User: The target is a type II toxin-antitoxin system RelE/ParE family toxin from bacteria.

Target sequence: MRYSFHPEARLEFTEATMYYVEKSPSLGAAFYSEMEDAIKKIVENPELYRIIDEDVRRCLTKRFPYAVLYTIEDNYILLLAIMHCSRKPSYWKHRITPRSSSRTTHTPSSPR

Starting binder: QEEEEELIRLIRLFRRLIRRIYRIIQEDEYTGTTTSSTRYRRVIRIIKRMIKTFRKLARRLGGGGEDAEELIKRFIRLLFA

Here is the predicted structure of the unmutated complex.
């Protein structure tokens, strides 16, 4: 299954990686690699992680205080947030598209 | 040397981050949401942090001389290739 980042989630991923890079390049690389592994697990088995709110699922990372929040869309996975666990639990809710009878998504293509 | 390996690791990681930054910019232009000065400032801040981090490591390896200047030039070329 393909996946796409919400634009804010892509920023969060990049900012978090820089935070760890500034401590050391090795730590930044470890963070980046763990996030890629989490995304791979989500893509390989999207229903592995339980729903926490309104069709949003959460994958916690093992070594870092971050979670990947995502939804399963019709033909792809939308990564909503790369969330530091100290953030307010609902700060991402404005990123959810309301459920409607017709889904007209201007989903950006997800080049990898 | 371990410091040189650390620099190579940094360059590889930064190339990946630059690709993600380009996607953020493209998504703003495509969707017509050009108005978020906050997002634009966040992107510029990330780039400034990347350059600052690279300069710190390059200075440790080259001591601020000609070798450090050449490493910085190579870094810029690799990021924007």
């Amino acid at each position: 299954m393909r996946y796409s980042f919400h634009p804010e989630a892509r920023l969060e991923f990049t900012e978090a990686t820089m935070y760890y890079v500034e401590k050391s390049p090795s730590l930044g690389a470890a963070f980046y690699s763990e996030m890629e592994d989490a995304i791979k697990k989500i893509v390989e088995n999207p229903e592995l992680y339980r729903i926490i709110d309104e069709d949003v699922r959460r994958c916690l990372t093992k070594r870092f205080p971050y979670a990947v929040l995502y939804t399963i869309e019709d033909n792809y996975i939308l990564l909503l947030a790369i969330m530091h666990c100290s953030r307010k639990p609902s700060y991402w809710k404005h990123r959810i598209t309301p459920r409607s009878s017709s889904r007209t998504t201007h989903t950006p293509s997800s080049p990898r | 040397q371990e410091e040189e390996e650390e620099l190579i690791r940094l360059i590889r990681l930064f190339r990946r981050l630059i690709r993600r930054i380009y996607r953020i910019i493209q998504e703003d232009e495509y969707t017509g949401t050009t108005t978020s000065s906050t997002r634009y400032r966040r992107v510029i801040r990330i780039i400034k942090r990347m350059i600052k981090t690279f300069r710190k490591l390059a200075r440790r390896l080259g001591g601020g001389g000609e070798d450090a200047e050449e490493l910085i030039k190579r870094f810029i070329r690799l990021l924007f290739a």

Reply: All structures and binding effects here are computed predictions, not measurements.

User: Does the binder hold more tightly or more loosely with arginine in place of Leu13, asparagine in place of Phe14 and phenylalanine in place of Leu17?

Reply: Far more loosely, by prediction. The original residues, on the binder's first helix, cover the target's Thr14, Thr17, Met18, Val21, Gly28 and Tyr32. The variant cannot be placed reliably. Charge and bulk may disrupt this largely nonpolar patch, but the substitutions cannot be separated. The starting binder remains the template.

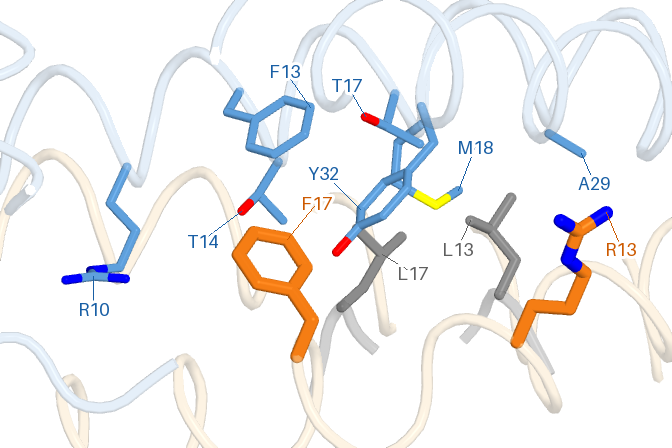
Arg13 and Phe17 laid onto the earlier pose near the target's Thr17, Met18 and Tyr32, with old side chains gray, new ones orange and target residues blue. Dashes in these pictures mark polar contacts in a single prediction; a bond that most other predictions lack is treated as absent in the text.

User: Do isoleucine in place of Arg9 and histidine in place of Arg20 improve or worsen binding?

Reply: They improve predicted binding. Position 9 trades a hydrogen bond to the target's Ser26 and contact with Ala29 for nonpolar contact with Pro25. His20 still meets the target's Phe5, Phe13 and Tyr32, keeps the Tyr32 hydrogen bond and adds one to Arg10. Arg20 put positive charge beside that arginine, so mostly neutral histidine plausibly relieves repulsion. Either substitution could be responsible, and both enter the template.

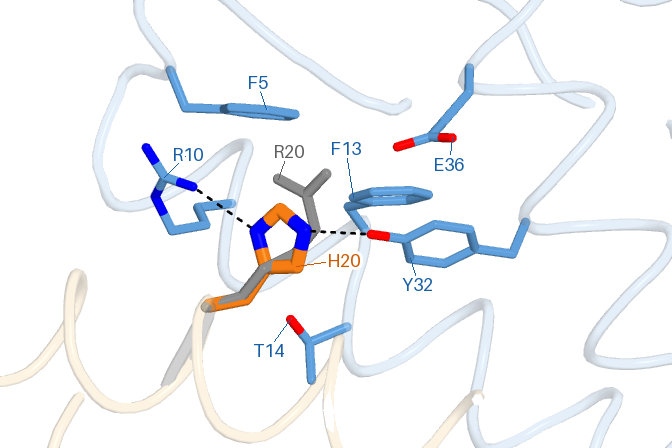
Histidine in place of Arg20, with the target's Phe5, Arg10, Phe13 and Tyr32.

User: Would lysine in place of Arg16 and isoleucine in place of Leu17 be a gain or a loss?

Reply: Neither, as modelled. Lys16 still touches the target's Tyr32 but lacks arginine's salt bridge to Glu36. Ile17 loses Tyr32 while keeping Thr14, Thr17 and Met18. The lost contacts appear dispensable, and the template stands.

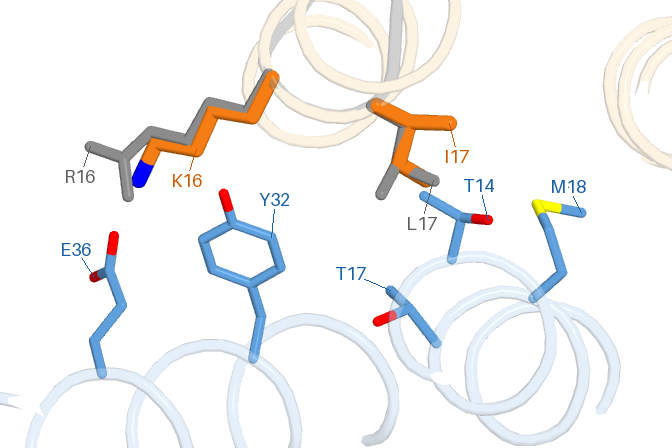
Lys16 and Ile17 with the target's Thr14, Met18, Tyr32 and Glu36.

User: Sort leucine in place of Ile9 with isoleucine in place of Leu13: stronger, weaker or no change?

Reply: No predicted change. Leu9 adds the target's Ser26 and Ala29 to its Pro25 contact, while Ile13 gives up Thr17 and Tyr32 and picks up Val21. Both positions stay hydrophobic, which may be enough. Neither substitution is kept.

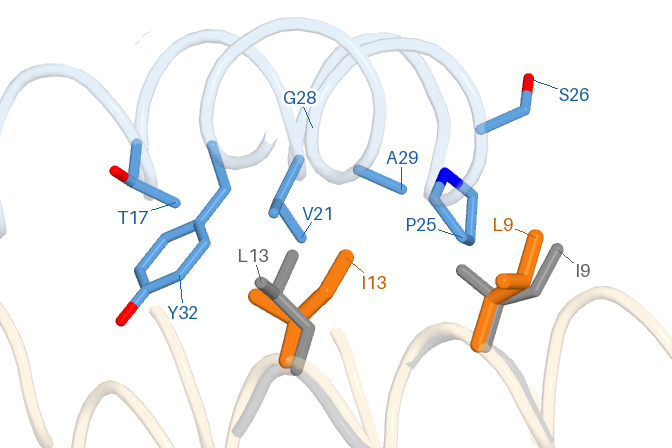
Leu9 and Ile13 with the target's Val21, Pro25, Ala29 and Tyr32.

User: Is binding tighter or looser with glutamate in place of Arg23 and leucine in place of Arg39?

Reply: Looser, the prediction says. Glu23 removes a like charge beside the target's Arg10, which should be harmless. Leu39, on the second helix, loses the salt bridge to the target's Glu8 and lies against Leu11 and Glu15. The binder shifts, and its Phe14 leaves the target's Met18 and Val21 while its Leu17 leaves Tyr32. That rearrangement may be the cost, and the template is unchanged.

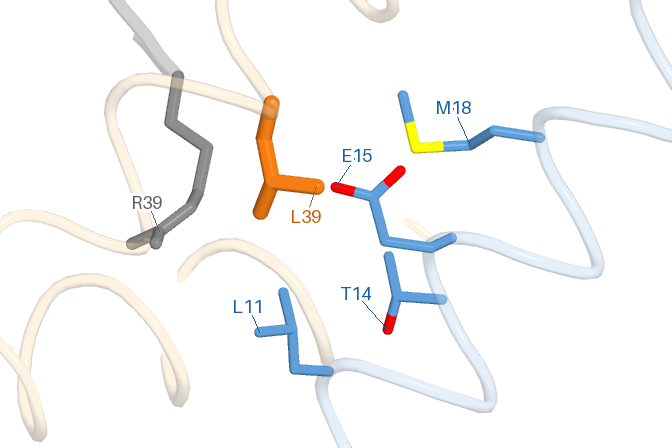
Leucine in place of Arg39 near the target's Leu11 and Glu15, with the old binder laid onto the new pose.

User: Do serine in place of Glu6 and glutamate in place of Arg23 help or hurt?

Reply: They look neutral in the model, so the template stays. Ser6 still touches the target's Pro25, and Glu23 its Arg10. Since Glu23 is tolerated here, Leu39 becomes the likelier cause of the previous loss.

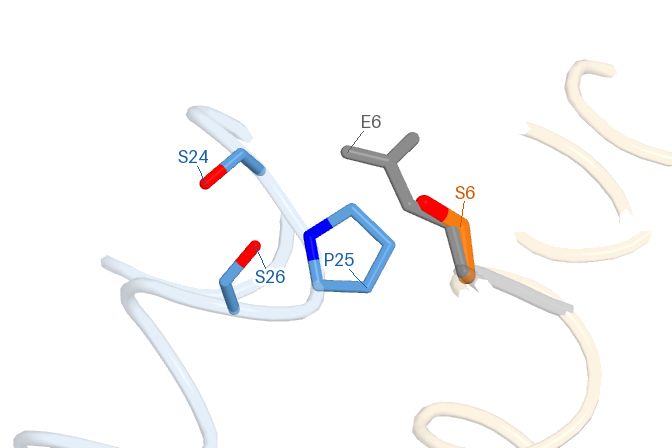
Serine in place of Glu6, beside the target's Ser24, Pro25 and Ser26.

User: Are valine in place of Arg23 and valine in place of Thr53 a gain or a loss?

Reply: Neither is the prediction. Val23 keeps contact with the target's Arg10 without the repulsion. On the second helix, Val53 settles against the target's Val21 and Glu22, which threonine only grazes. These apparent benefits do not show in the outcome, and neither is retained.

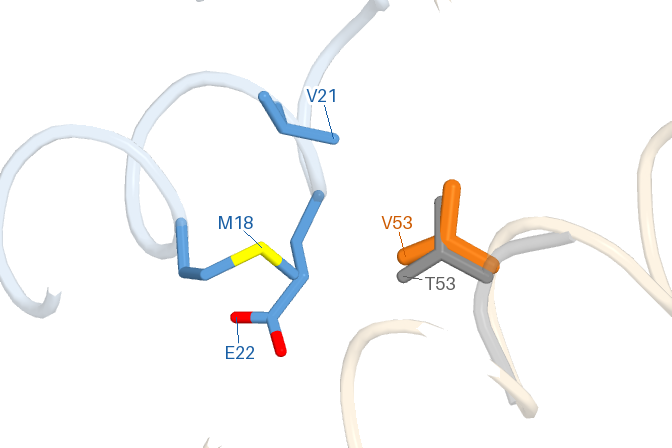
Valine in place of Thr53, with the target's Met18, Val21 and Glu22.

User: Stronger, weaker or unchanged: glutamate in place of Arg16, proline in place of Ile21 and lysine in place of Arg42?

Reply: Much weaker by prediction, with no dependable bound structure, so all are dropped. Ile21 only brushes the target's Thr14, but proline lacks the backbone hydrogen a helix needs and could kink it. Glu16 could repel the target's Glu36, and Lys42 may not reproduce arginine's salt bridges to Glu8 and Glu15. Any of these could contribute.

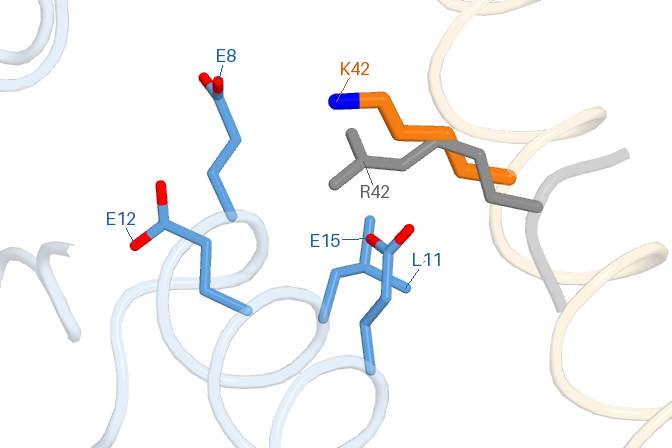
Lysine in place of Arg42, with the target's Glu8, Leu11 and Glu15.

User: Do valine in place of Ile21 and threonine in place of Glu27 tighten or loosen binding?

Reply: Neither; predicted binding is about the same. Val21 skims the target's Thr14 as isoleucine does, and Thr27 makes fuller contact with Pro7. Both positions seem peripheral, and the template holds.

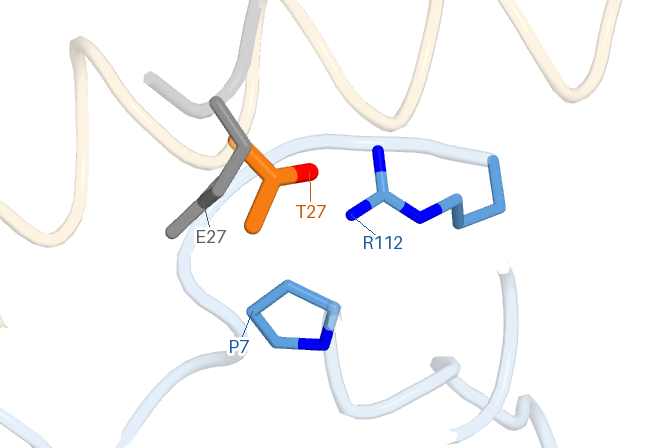
Threonine in place of Glu27, with the target's Pro7 and Arg112.

User: Is binding improved or worsened by tyrosine in place of Arg39, isoleucine in place of Val43 and arginine in place of Lys56?

Reply: The computed effect is neutral, so none is kept. Tyr39 rests against the target's Pro7, Glu8 and Leu11, while the binder's Ile43 and Arg56 hardly reach Leu11 and Glu22, respectively. The salt bridges from positions 39 and 42 to the target's Glu8 both vanish, so losing that pairing does not by itself explain the Leu39 design. Tyrosine's broad ring may compensate.

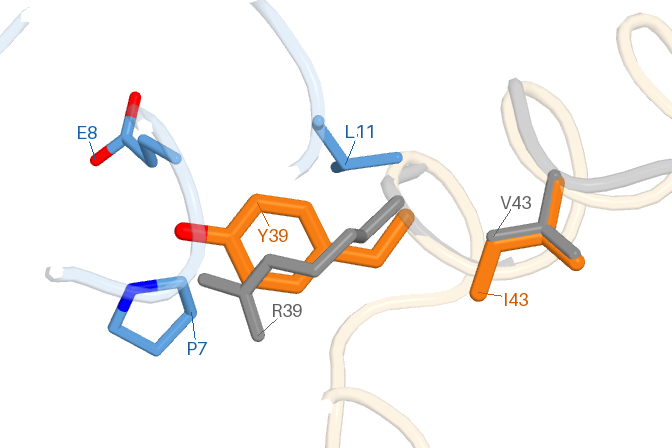
Tyr39 and Ile43 with the target's Pro7, Glu8 and Leu11.

User: Gain or loss: tryptophan in place of Leu10, aspartate in place of Ile24 and glycine in place of Thr53?

Reply: A large predicted loss, leaving the template as it is. Trp10 adds the target's Val21 to its Pro25 contact, but Asp24 keeps only Arg10 and loses Leu11, and Gly53 has no lasting contact. Replacing a hydrophobic partner for the target's Leu11 with a charge is a plausible cause. Aspartate and glycine also favor helices poorly, so the blame may be shared.

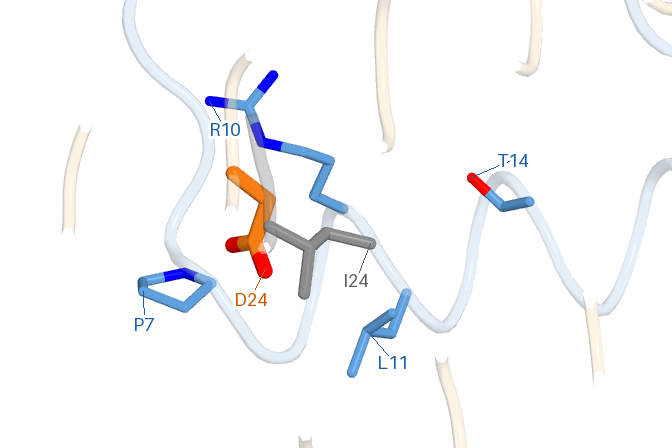
Aspartate in place of Ile24, with the target's Arg10, Leu11 and Thr14.

User: Which bin fits tyrosine in place of Phe14, lysine in place of Arg16 and valine in place of Arg23: stronger, weaker or unchanged?

Reply: Predicted binding is unchanged. Tyr14 keeps the target's Met18 but loses Val21, Lys16 again forgoes the Glu36 salt bridge, and Val23 stays against Arg10. Phe14's contact with the target's Val21 seems expendable. The template carries on.

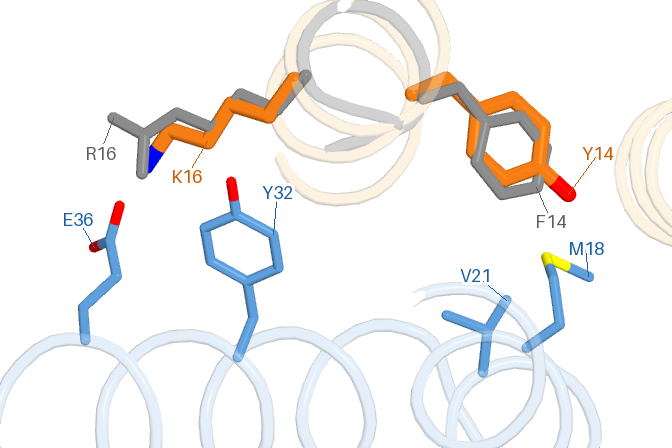
Tyr14 and Lys16 with the target's Met18, Val21, Tyr32 and Glu36.

User: Is the hold tighter or looser with asparagine in place of Leu13 and aspartate in place of Glu27?

Reply: Far looser in the prediction, which finds no trustworthy placement. In the template, which stays, Leu13 nestles among the target's Thr17, Gly28, Ala29 and Tyr32, whereas Glu27 only grazes Pro7. Burying a polar amide at position 13 is the likelier problem, consistent with isoleucine being tolerated there and the arginine design faring badly.

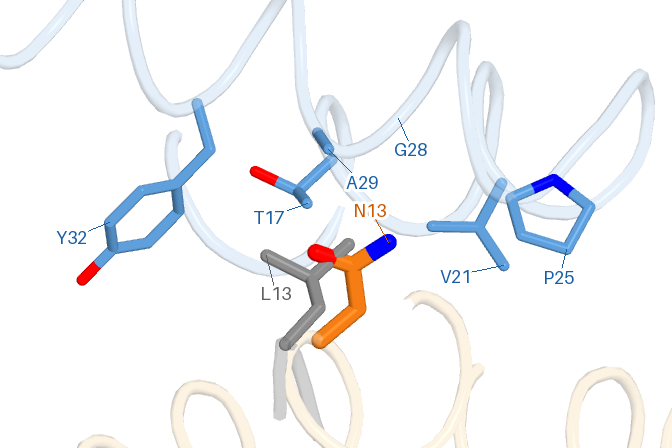
Asparagine in place of Leu13, laid onto the earlier pose near the target's Thr17, Gly28, Ala29 and Tyr32.

User: Do valine in place of Ile24 and valine in place of Ile46 improve the hold on the target or worsen it?

Reply: Neither, computationally, so the template is retained. Val24 preserves contact with the target's Arg10 and Leu11, suggesting that a smaller hydrophobic residue suffices. On the second helix, Val46 only lightly meets the target's Thr14 and Glu15, at no evident cost.

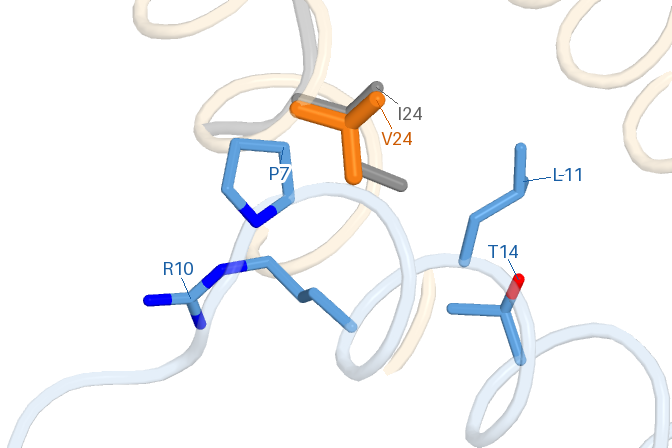
Valine in place of Ile24, with the target's Arg10, Leu11 and Thr14.

User: Would tyrosine in place of Arg23 and aspartate in place of Glu27 be a gain or a loss?

Reply: The model shows neither, and they are not adopted. Tyr23 lies against the target's Arg10, and Asp27 against Pro7. With Asp27 tolerated here, Asn13 looks more clearly responsible for the earlier loss.

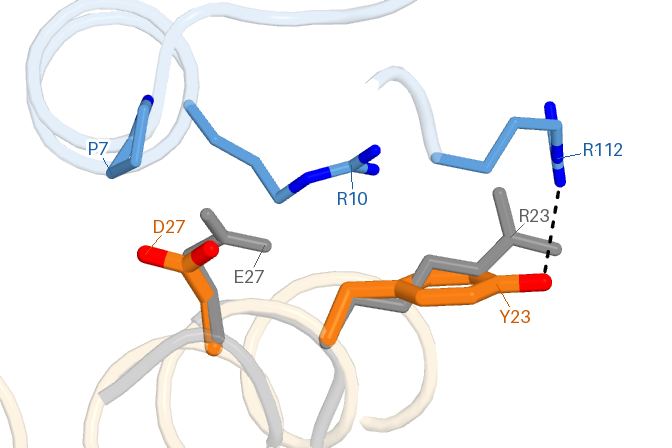
Tyr23 and Asp27 with the target's Pro7, Arg10 and Arg112.

User: Stronger, weaker or no change: serine in place of Phe14, glutamine in place of Arg23 and valine in place of Ile46?

Reply: Stronger, by prediction, and this becomes the template. Ser14 gives up the target's Met18 and Val21, Gln23 meets Arg10 without a like charge, and Val46 trades Thr14 for Met18 while keeping Glu15. Elsewhere, the binder's Glu6 gains hydrogen bonds to the target's Ser26, including its backbone, and Leu13 reaches Val21, though Leu17 loses Met18. Removing the bulky ring may let the helix settle differently, but no substitution can take sole credit.

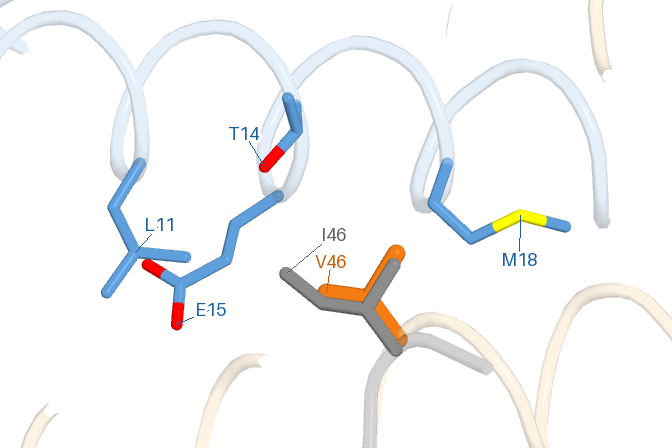
Valine in place of Ile46, with the target's Thr14, Glu15 and Met18.

User: Which design is best overall, and what does this target want?

Reply: That latest design, carrying Ile9, Ser14, His20, Gln23 and Val46, is predicted to bind far better than the start, with a confidently modelled interface.

Its sequence: QEEEEELIILIRLSRRLIRHIYQIIQEDEYTGTTTSSTRYRRVIRVIKRMIKTFRKLARRLGGGGEDAEELIKRFIRLLFA

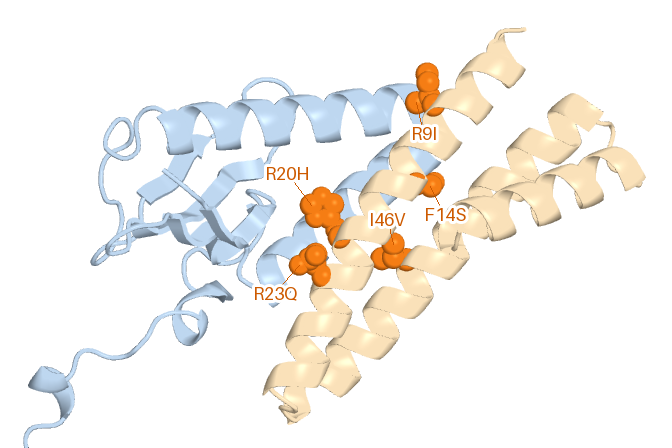
The whole final complex, target pale blue and binder pale orange, with side chains that differ from the start as orange spheres.

The predictions favor a hydrophobic stripe along the binder's first helix: Ile9 and Leu10 on the target's Pro25, Leu13 and Leu17 around Thr17 and Tyr32, and Ile24 on Leu11. Similar aliphatic residues are tolerated at 9, 13, 17 and 24, and position 14 needs no aromatic ring. Polar contacts accompany the stripe, with the binder's His20 hydrogen bonding to the target's Arg10 and Tyr32, and Glu6 to Ser26. Position 23 accepts varied side chains, although both improved designs remove an arginine beside the target's Arg10.

On the second helix, the favored design sets Arg39, Arg42 and Arg49 against the target's Glu8, Glu15 and Glu22, with Val46 and Met50 covering Met18. Tyrosine also serves at 39.

Judging from combined substitutions, the predictions disfavor polar or charged residues at 13, aspartate at 24, leucine at 39, and proline or glycine within the helices.